Biochemist: How does an antibody grip a site where arginines and glutamates lie among exposed hydrophobic side chains? That is the problem posed by this head decoration protein from Sphingomonas.

The target sequence is: MALTPTPYGNNPFQPGVAQDVFIPDQLIADPRLILTHGQRTITGGAYYKRGTVLGRITASNKLTIATAAANDGSQTPVEILADDVDATAGDVNGGTYGGGEFNANAVILGAGITLAAARDALAANRIFLRTPVSAADPT

The starting antibody Fv is: VH: QVQLQQSGAELVKPGASVKLSCKASGYTFTDSLINWVRQRPEQGLEWIGWILLEDGITQYNEKFKGKATLTTDTSSSTAYMQLSRLTSEDSAVYFCARDDFDKTLDYWGQGTLVTVSA VL: DIVMTQSPATLSVTPGDRVSLSCRASQSIYNDLHWYQQKSHESPRLLIKYASELMSGIPSRFSGSGSGSDFTLSINSVEPEDVGVYYCQNAYGAPLTFGAGTKLELK

Computed backbone of the complex, before any changes:
């Protein structure tokens, strides 16, 4: 799903597509420093959006949205979902981010997971949540 | 050429502290992590922790909390590890290694021998 | 902690042999597994990342396979310079953990 507002004219990143203007979302804070995993098994019976903070279920090694109430291992953030996935009808393969710098304001936290807790847990996997600094004050 | 040049061997008494250095060259120092790994005689490799060179964020193996302290000096492209309250069990070779955010240790320093002897 | 179990502890070989070194994780680690070689009096050297990706400059006689919890490093024709200790490393969870190593030696 395109989560960015429609801002401006032609989209040079998708030549020949005129219906929607795609603008890169703000999830990635530094594109030079990204580790991606191409296939992880995503479970949990729901639709999950790009940027969802995932935990690992210890018994199955599958990923689902991290929640504080979980007690199967998935309560601990480990990776970030790279693309929207629809797991409502069963498990699906999805890509994740396993390292790099990401915008703290763009991640999606499961129930009971604070940003501070996610930041600490994700850092263990070289996933660093940054608060973007505004452009320098011109005055 | 990526290089990690470590400080020289240390011979110290029990209870002392030492500070080991790892100077990086041949790449952008702030775009990586430095991991520290211990190898005791006749034993394998033990991960101690890492430091993010951009801003000094660290993670430690719980076994080494209170023993090791990781710091960095970006102006000299140098990572440091201080080892405290040394005992003979801390006698080992200590390596630094580069980590490009992917938990691979793709370049290693030459190692620093620390010998703790009464 | 994820425990990495390597077998055998020592492997005695003749040059030209095809050998396989085993690494088993105490839980599934997907393909987040790296292999290192350490020759006597040297630092470890990264051979293979993510179970099967051969690093630049490593001879093609080395290969890696496996996923989940069982991994294999293969050398399809051992050369004398391959003597050393081979370590596997968990890269899925913290702390990073290494196997105890397999020592490859000549008969």

Structural biologist: It has to cover nonpolar surface while finding partners for the charges it takes out of water. All structures and binding outcomes here are computed rather than measured, and may be mistaken. Numbering is sequential along each chain.

Biochemist: What does heavy-chain F101I do in CDR-H3?

Structural biologist: It scores about level with the start, which remains the incumbent, our best design so far. Phenylalanine rests against target L33 and F128, whereas isoleucine lies against target G99 and G100, perhaps an even trade.

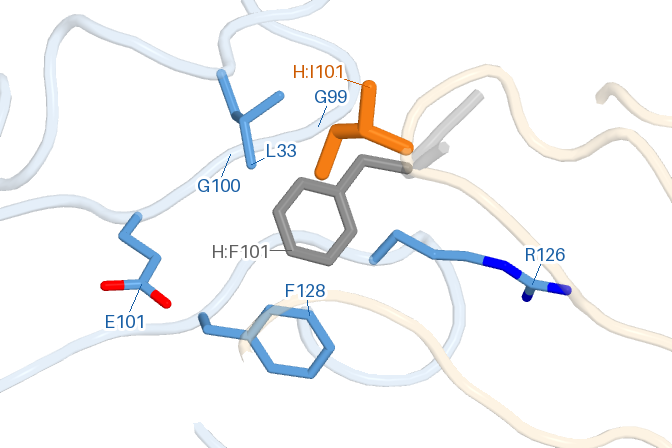
Heavy-chain F101I, with the old side chain gray, the new one orange, and target residues including L33, G99, G100 and F128 blue. Throughout, dashed lines are the polar contacts of just the one model drawn; the text follows the consensus of the predictions, so the two can differ.

Biochemist: And heavy-chain F101V with light-chain D32G and Y50P?

Structural biologist: That variant scores far below the incumbent. Originally, light-chain D32 in CDR-L1 pairs with target R40, and light-chain Y50 in CDR-L2 covers target L35. Removing a charge and two rings may strip away too much, but the variant cannot be placed reliably, so its contacts are unknown.

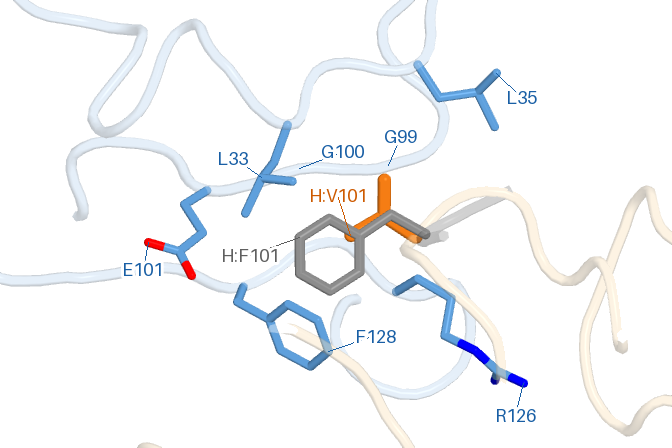
Heavy-chain F101V with target L33, L35 and F128.

Biochemist: What about heavy-chain F101T alone?

Structural biologist: The score hardly moves, so phenylalanine stays. The small, polar threonine keeps target L33 but gives up F128, and heavy-chain N35 loses its hydrogen bond to target R126. Neither lost contact appears essential.

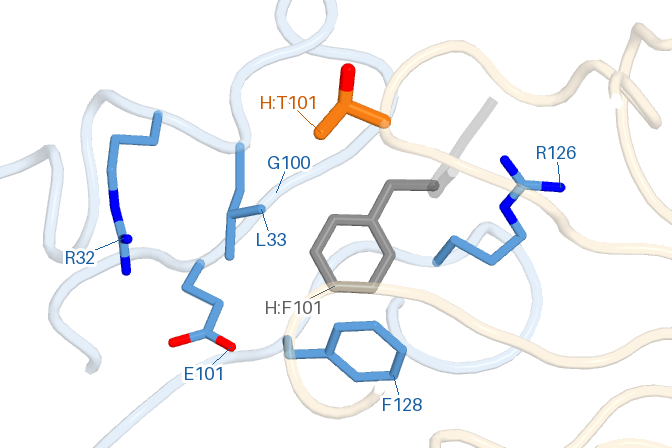
Heavy-chain F101T with target L33, R126 and F128.

Biochemist: How does light-chain Y92L fare in CDR-L3?

Structural biologist: It is superior by the score and becomes the incumbent. Tyrosine contacts target R40, R56 and N61, hydrogen bonding to the last. Leucine keeps only R56, while light-chain Y50 gains target H37. The smaller side chain may let neighbouring loops settle, though the contacts alone do not explain the gain.

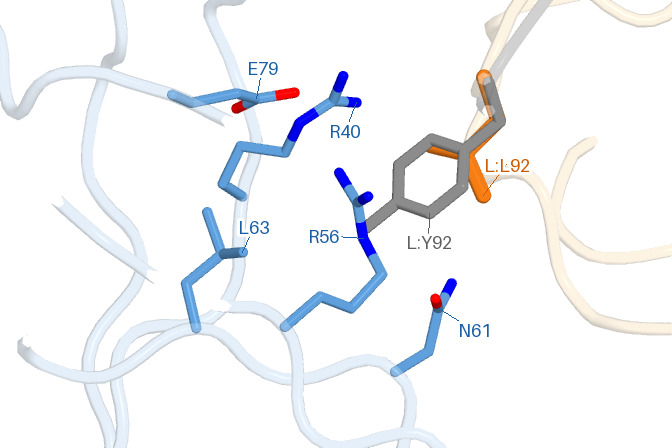
Light-chain Y92L with target R40, R56 and N61.

Biochemist: And light-chain L96E, in the same loop?

Structural biologist: This scores above the incumbent and is carried forward. Leucine only grazes target R126, whereas glutamate forms a salt bridge with it. That arginine already pairs with heavy-chain D99, but its guanidinium group can engage several acceptors, which probably makes a second carboxylate useful.

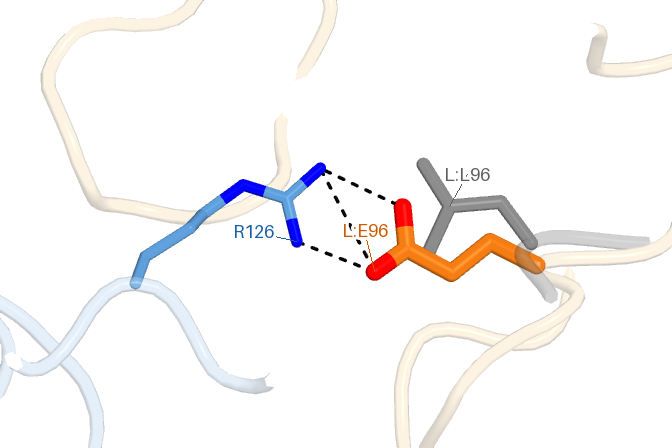
Light-chain L96E with target R126.

Biochemist: What comes of light-chain N31R in CDR-L1?

Structural biologist: It roughly ties and is not kept. Neither asparagine nor arginine makes a lasting contact with the target, so the added charge seems to find no partner.

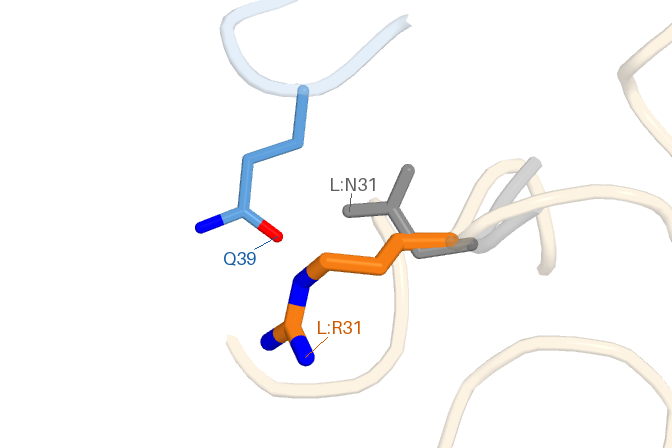
Light-chain N31R with target Q39.

Biochemist: Suppose heavy-chain L52Y, E54K and K103E come together with light-chain D32E.

Structural biologist: The combination is superior by the score and takes over. In CDR-H2, tyrosine keeps the leucine's contact with target F128 and adds a hydrogen bond to target E101. Heavy-chain E54 pairs with target R130 but sits beside that same acidic E101; lysine gives up the first pairing and turns the likely repulsion into a salt bridge.

In CDR-H3, heavy-chain K103E keeps target L35 and trades target N125 and R126 for a hydrogen bond to H37. The longer light-chain E32 also reaches H37, still paired with target R40 and still near target E79. Light-chain Y50 loses its packing, and heavy-chain N35 its hydrogen bond. Better charge matching is plausible, but no single mutation can take the credit.

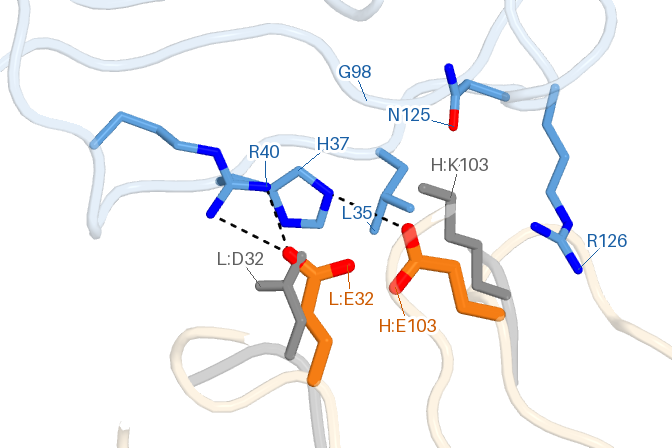
Heavy-chain K103E and light-chain D32E with target L35, H37, R40 and R126.

Biochemist: On that background, what does heavy-chain F101M do?

Structural biologist: It leaves the score about unchanged, and the incumbent stands. The ring now spans target L33, G99, G100 and F128, while flexible methionine keeps only F128. This position seems tolerant of quite different shapes.

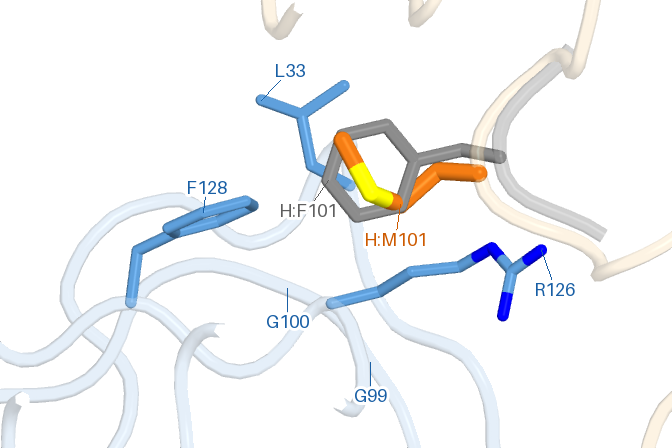
Heavy-chain F101M with target L33, G99, G100 and F128.

Biochemist: How about heavy-chain D100Y and D102E with light-chain A94L?

Structural biologist: Together they score above the incumbent, and all three are kept. In CDR-L3, leucine reaches target A124, where alanine has no stable contact. In CDR-H3, position 100 has no consistent partner either way, and either acid at 102 just brushes target L35. Elsewhere, heavy-chain E103 gains target R126, and heavy-chain K54 approaches the like-charged target R32. The new hydrophobic contact is an appealing explanation, but it is not isolated.

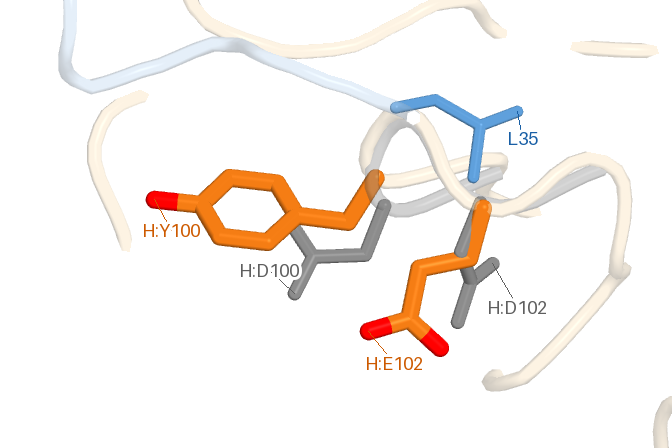
Heavy-chain D102E and D100Y with target L35.

Biochemist: And heavy-chain E102P?

Structural biologist: It is inferior by the score and is dropped. Proline skims target I34 and L35, much as glutamate skims L35. However, neighbouring heavy-chain E103 loses target L35 and its hydrogen bond to H37, which bonds to light-chain E32 instead. Proline's restricted backbone may be reshaping the loop.

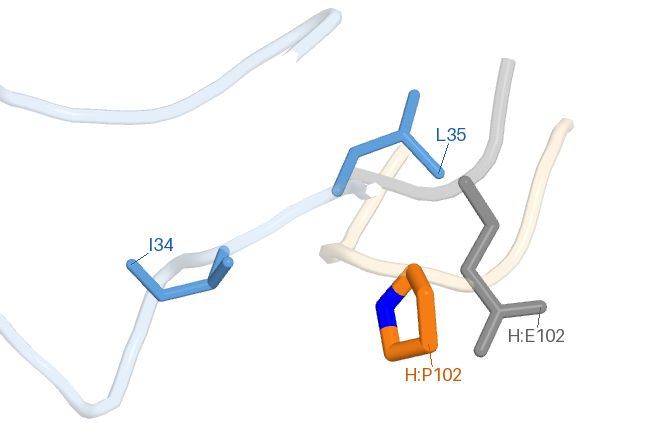
Heavy-chain E102P with target I34 and L35.

Biochemist: What happens with heavy-chain L33M plus light-chain E32L and A91Y?

Structural biologist: They score on a par with the incumbent, which stays. In CDR-H1, methionine keeps target R126 and adds F128, while in CDR-L3 tyrosine meets R126 more fully than alanine does. Heavy-chain E103 also gains a salt bridge to R126. Light-chain E32L sacrifices the bridge to target R40 but removes an acid from beside target E79. Gains and losses may cancel.

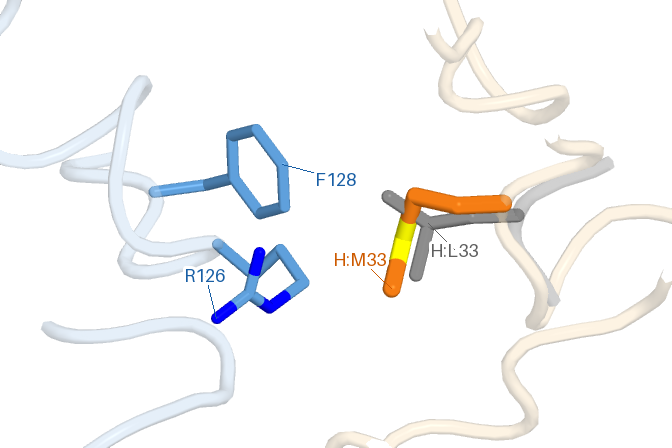
Heavy-chain L33M with target R126 and F128.

Biochemist: What of heavy-chain D99L in CDR-H3?

Structural biologist: That scores below the incumbent, so aspartate stays. Leucine still touches target R126 but cannot form the salt bridge, and heavy-chain E103 loses its hydrogen bond to target H37. A purely nonpolar group is probably a poor neighbour for the arginine's charged end.

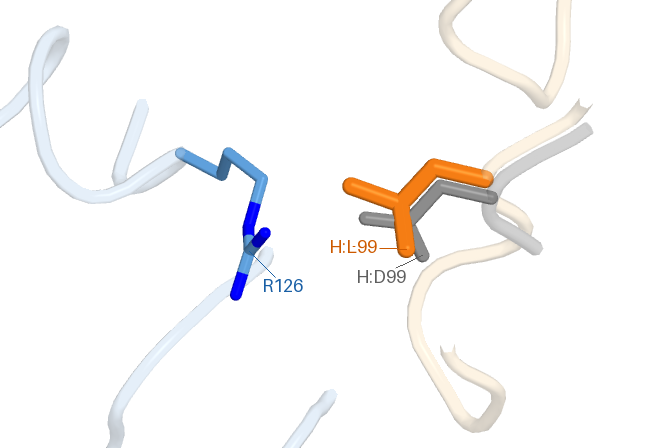
Heavy-chain D99L with target R126.

Biochemist: And heavy-chain Y52I and F101L with light-chain L94W?

Structural biologist: By the score this variant is far inferior, and it is discarded. Isoleucine retains target F128 but loses E101, hydrogen bond included. Leucine at heavy-chain 101 holds only target L33, and the bulky tryptophan merely grazes target A124 and N125. Light-chain Y30 also loses a hydrogen bond to target R56, so several losses may contribute.

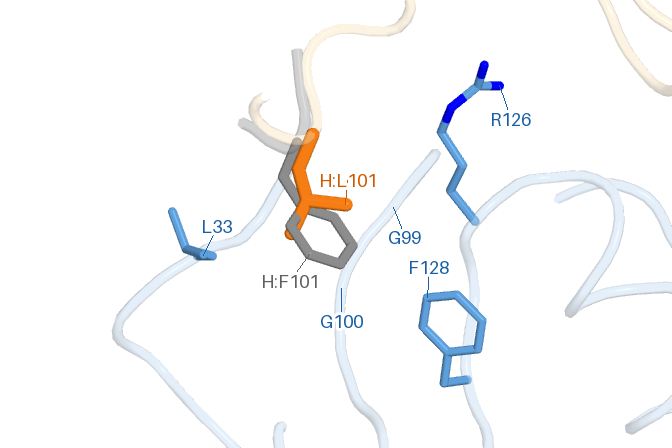
Heavy-chain F101L with target L33, G99, G100 and F128.

Biochemist: How do heavy-chain Y52E and Q59E fare with light-chain L92M and L94G?

Structural biologist: They score far below the incumbent and are not kept. Glutamate at heavy-chain 52 gains a salt bridge to target R130, but puts negative charge beside target E101 in place of a hydrogen bond. Glycine exchanges contact with target A124 for a backbone hydrogen bond to N125. Heavy-chain E59 and light-chain M92 preserve contacts with target A124 and R56, respectively. I suspect repulsion and lost packing, without being able to separate them.

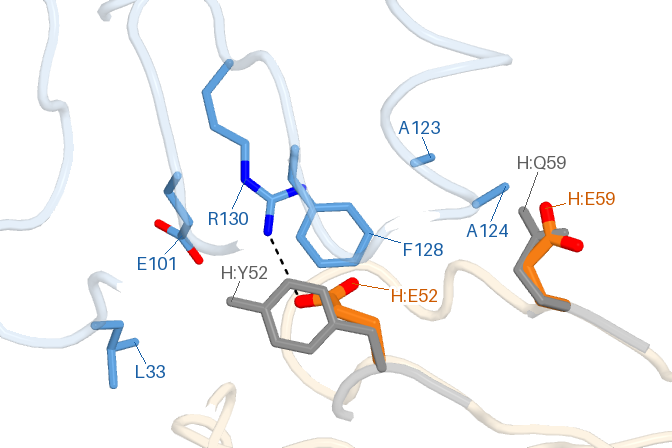
Heavy-chain Y52E and Q59E with target E101, A124, F128 and R130.

Biochemist: Consider heavy-chain Y52F and F101I with light-chain Y30L and Y50A.

Structural biologist: That set is far inferior by the score, leaving the incumbent in place. Phenylalanine still meets target E101 and F128 but lacks the hydrogen-bonding hydroxyl. In CDR-L1, leucine keeps target R40 and N61 but loses the tyrosine's hydrogen bonds to R56 and the N61 backbone. Alanine gives up slight contacts with target L35 and H37, and heavy-chain E103 loses both residues too. Isoleucine swaps target F128 for R126. Since F101I alone is neutral in the starting design, the missing hydrogen bonds are likelier suspects.

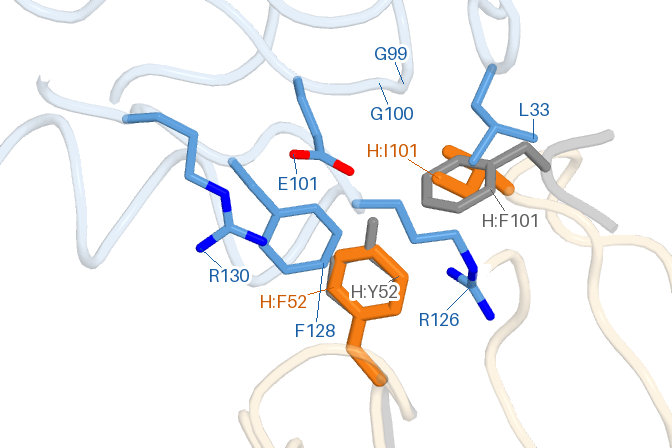
Heavy-chain F101I and Y52F with target L33, E101, R126 and F128.

Biochemist: What about heavy-chain D99H with light-chain S28D, G93N and L94I?

Structural biologist: The score is much the same, and none is adopted. Histidine touches target R126 without the salt bridge. In the light chain, aspartate preserves the CDR-L1 hydrogen bonds to target N61, asparagine brushes target N125 as glycine does, and isoleucine keeps target A124. Polar histidine may suit position 99 better than leucine, or its companions may compensate. Heavy-chain E103 loses its contacts here too, so their loss need not lower the score.

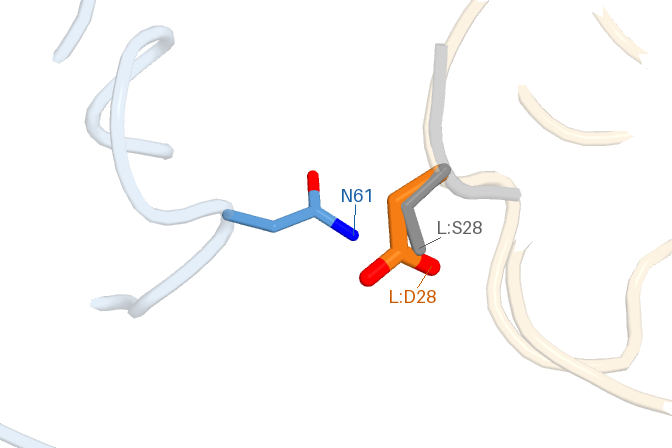
Light-chain S28D with target N61.

Biochemist: And heavy-chain I57L in CDR-H2?

Structural biologist: It scores about even, so isoleucine remains. Both isomers lie against target F128, which apparently accepts either branching pattern.

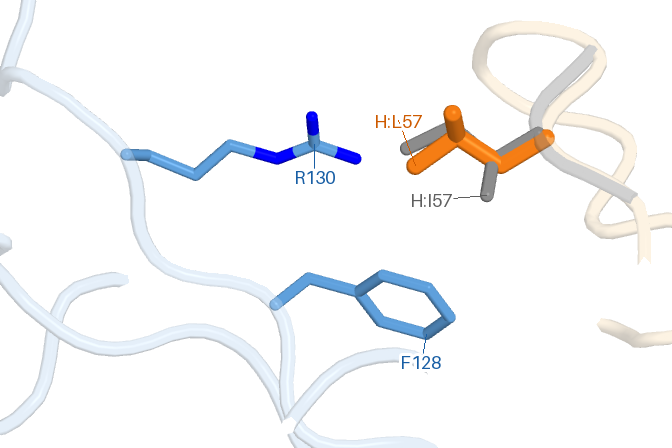
Heavy-chain I57L with target F128 and R130.

Biochemist: Which design is best overall?

Structural biologist: The one carrying heavy-chain L52Y, E54K, D100Y, D102E and K103E with light-chain D32E, Y92L, A94L and L96E. It scores far above the start, and its interface is predicted with confidence.

Its sequence is: VH: QVQLQQSGAELVKPGASVKLSCKASGYTFTDSLINWVRQRPEQGLEWIGWIYLKDGITQYNEKFKGKATLTTDTSSSTAYMQLSRLTSEDSAVYFCARDYFEETLDYWGQGTLVTVSA VL: DIVMTQSPATLSVTPGDRVSLSCRASQSIYNELHWYQQKSHESPRLLIKYASELMSGIPSRFSGSGSGSDFTLSINSVEPEDVGVYYCQNALGLPETFGAGTKLELK

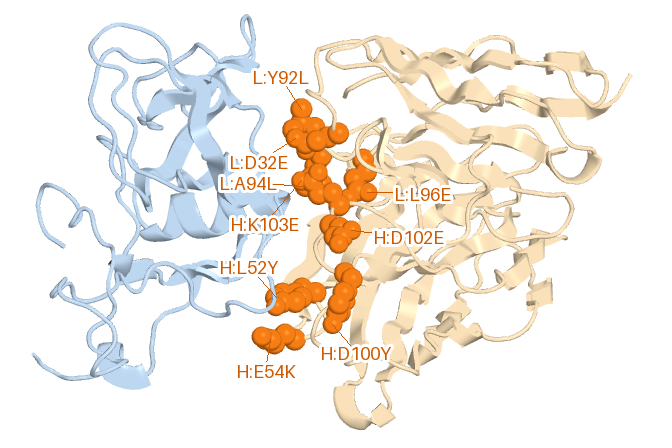
The whole final complex, with the target pale blue, the binder pale orange and side chains that differ from the start as orange spheres.

Biochemist: So what does this target want from a binder?

Structural biologist: The predictions favor acids around target R126, at light-chain 96 and heavy-chain 99, and leucine over tyrosine at light-chain 92 beside target R56. Single mutations support each of those. Combined mutations suggest a hydrogen-bonding tyrosine at heavy-chain 52 and a lysine at heavy-chain 54 facing target E101, tyrosine at light-chain 30 for target R56 and N61, and a medium aliphatic side chain at light-chain 94 against target A124.

In the best model, heavy-chain W50, Y52, I57 and F101 surround target F128, with latitude at 57 and especially 101. Heavy-chain D31, heavy-chain D55 and light-chain E32 pair with target R32, R130 and R40, respectively. The predictions disfavor leucine at heavy-chain 99 and proline at heavy-chain 102 and, less certainly, an acid beside target E101 or the removal of several interface tyrosines at once.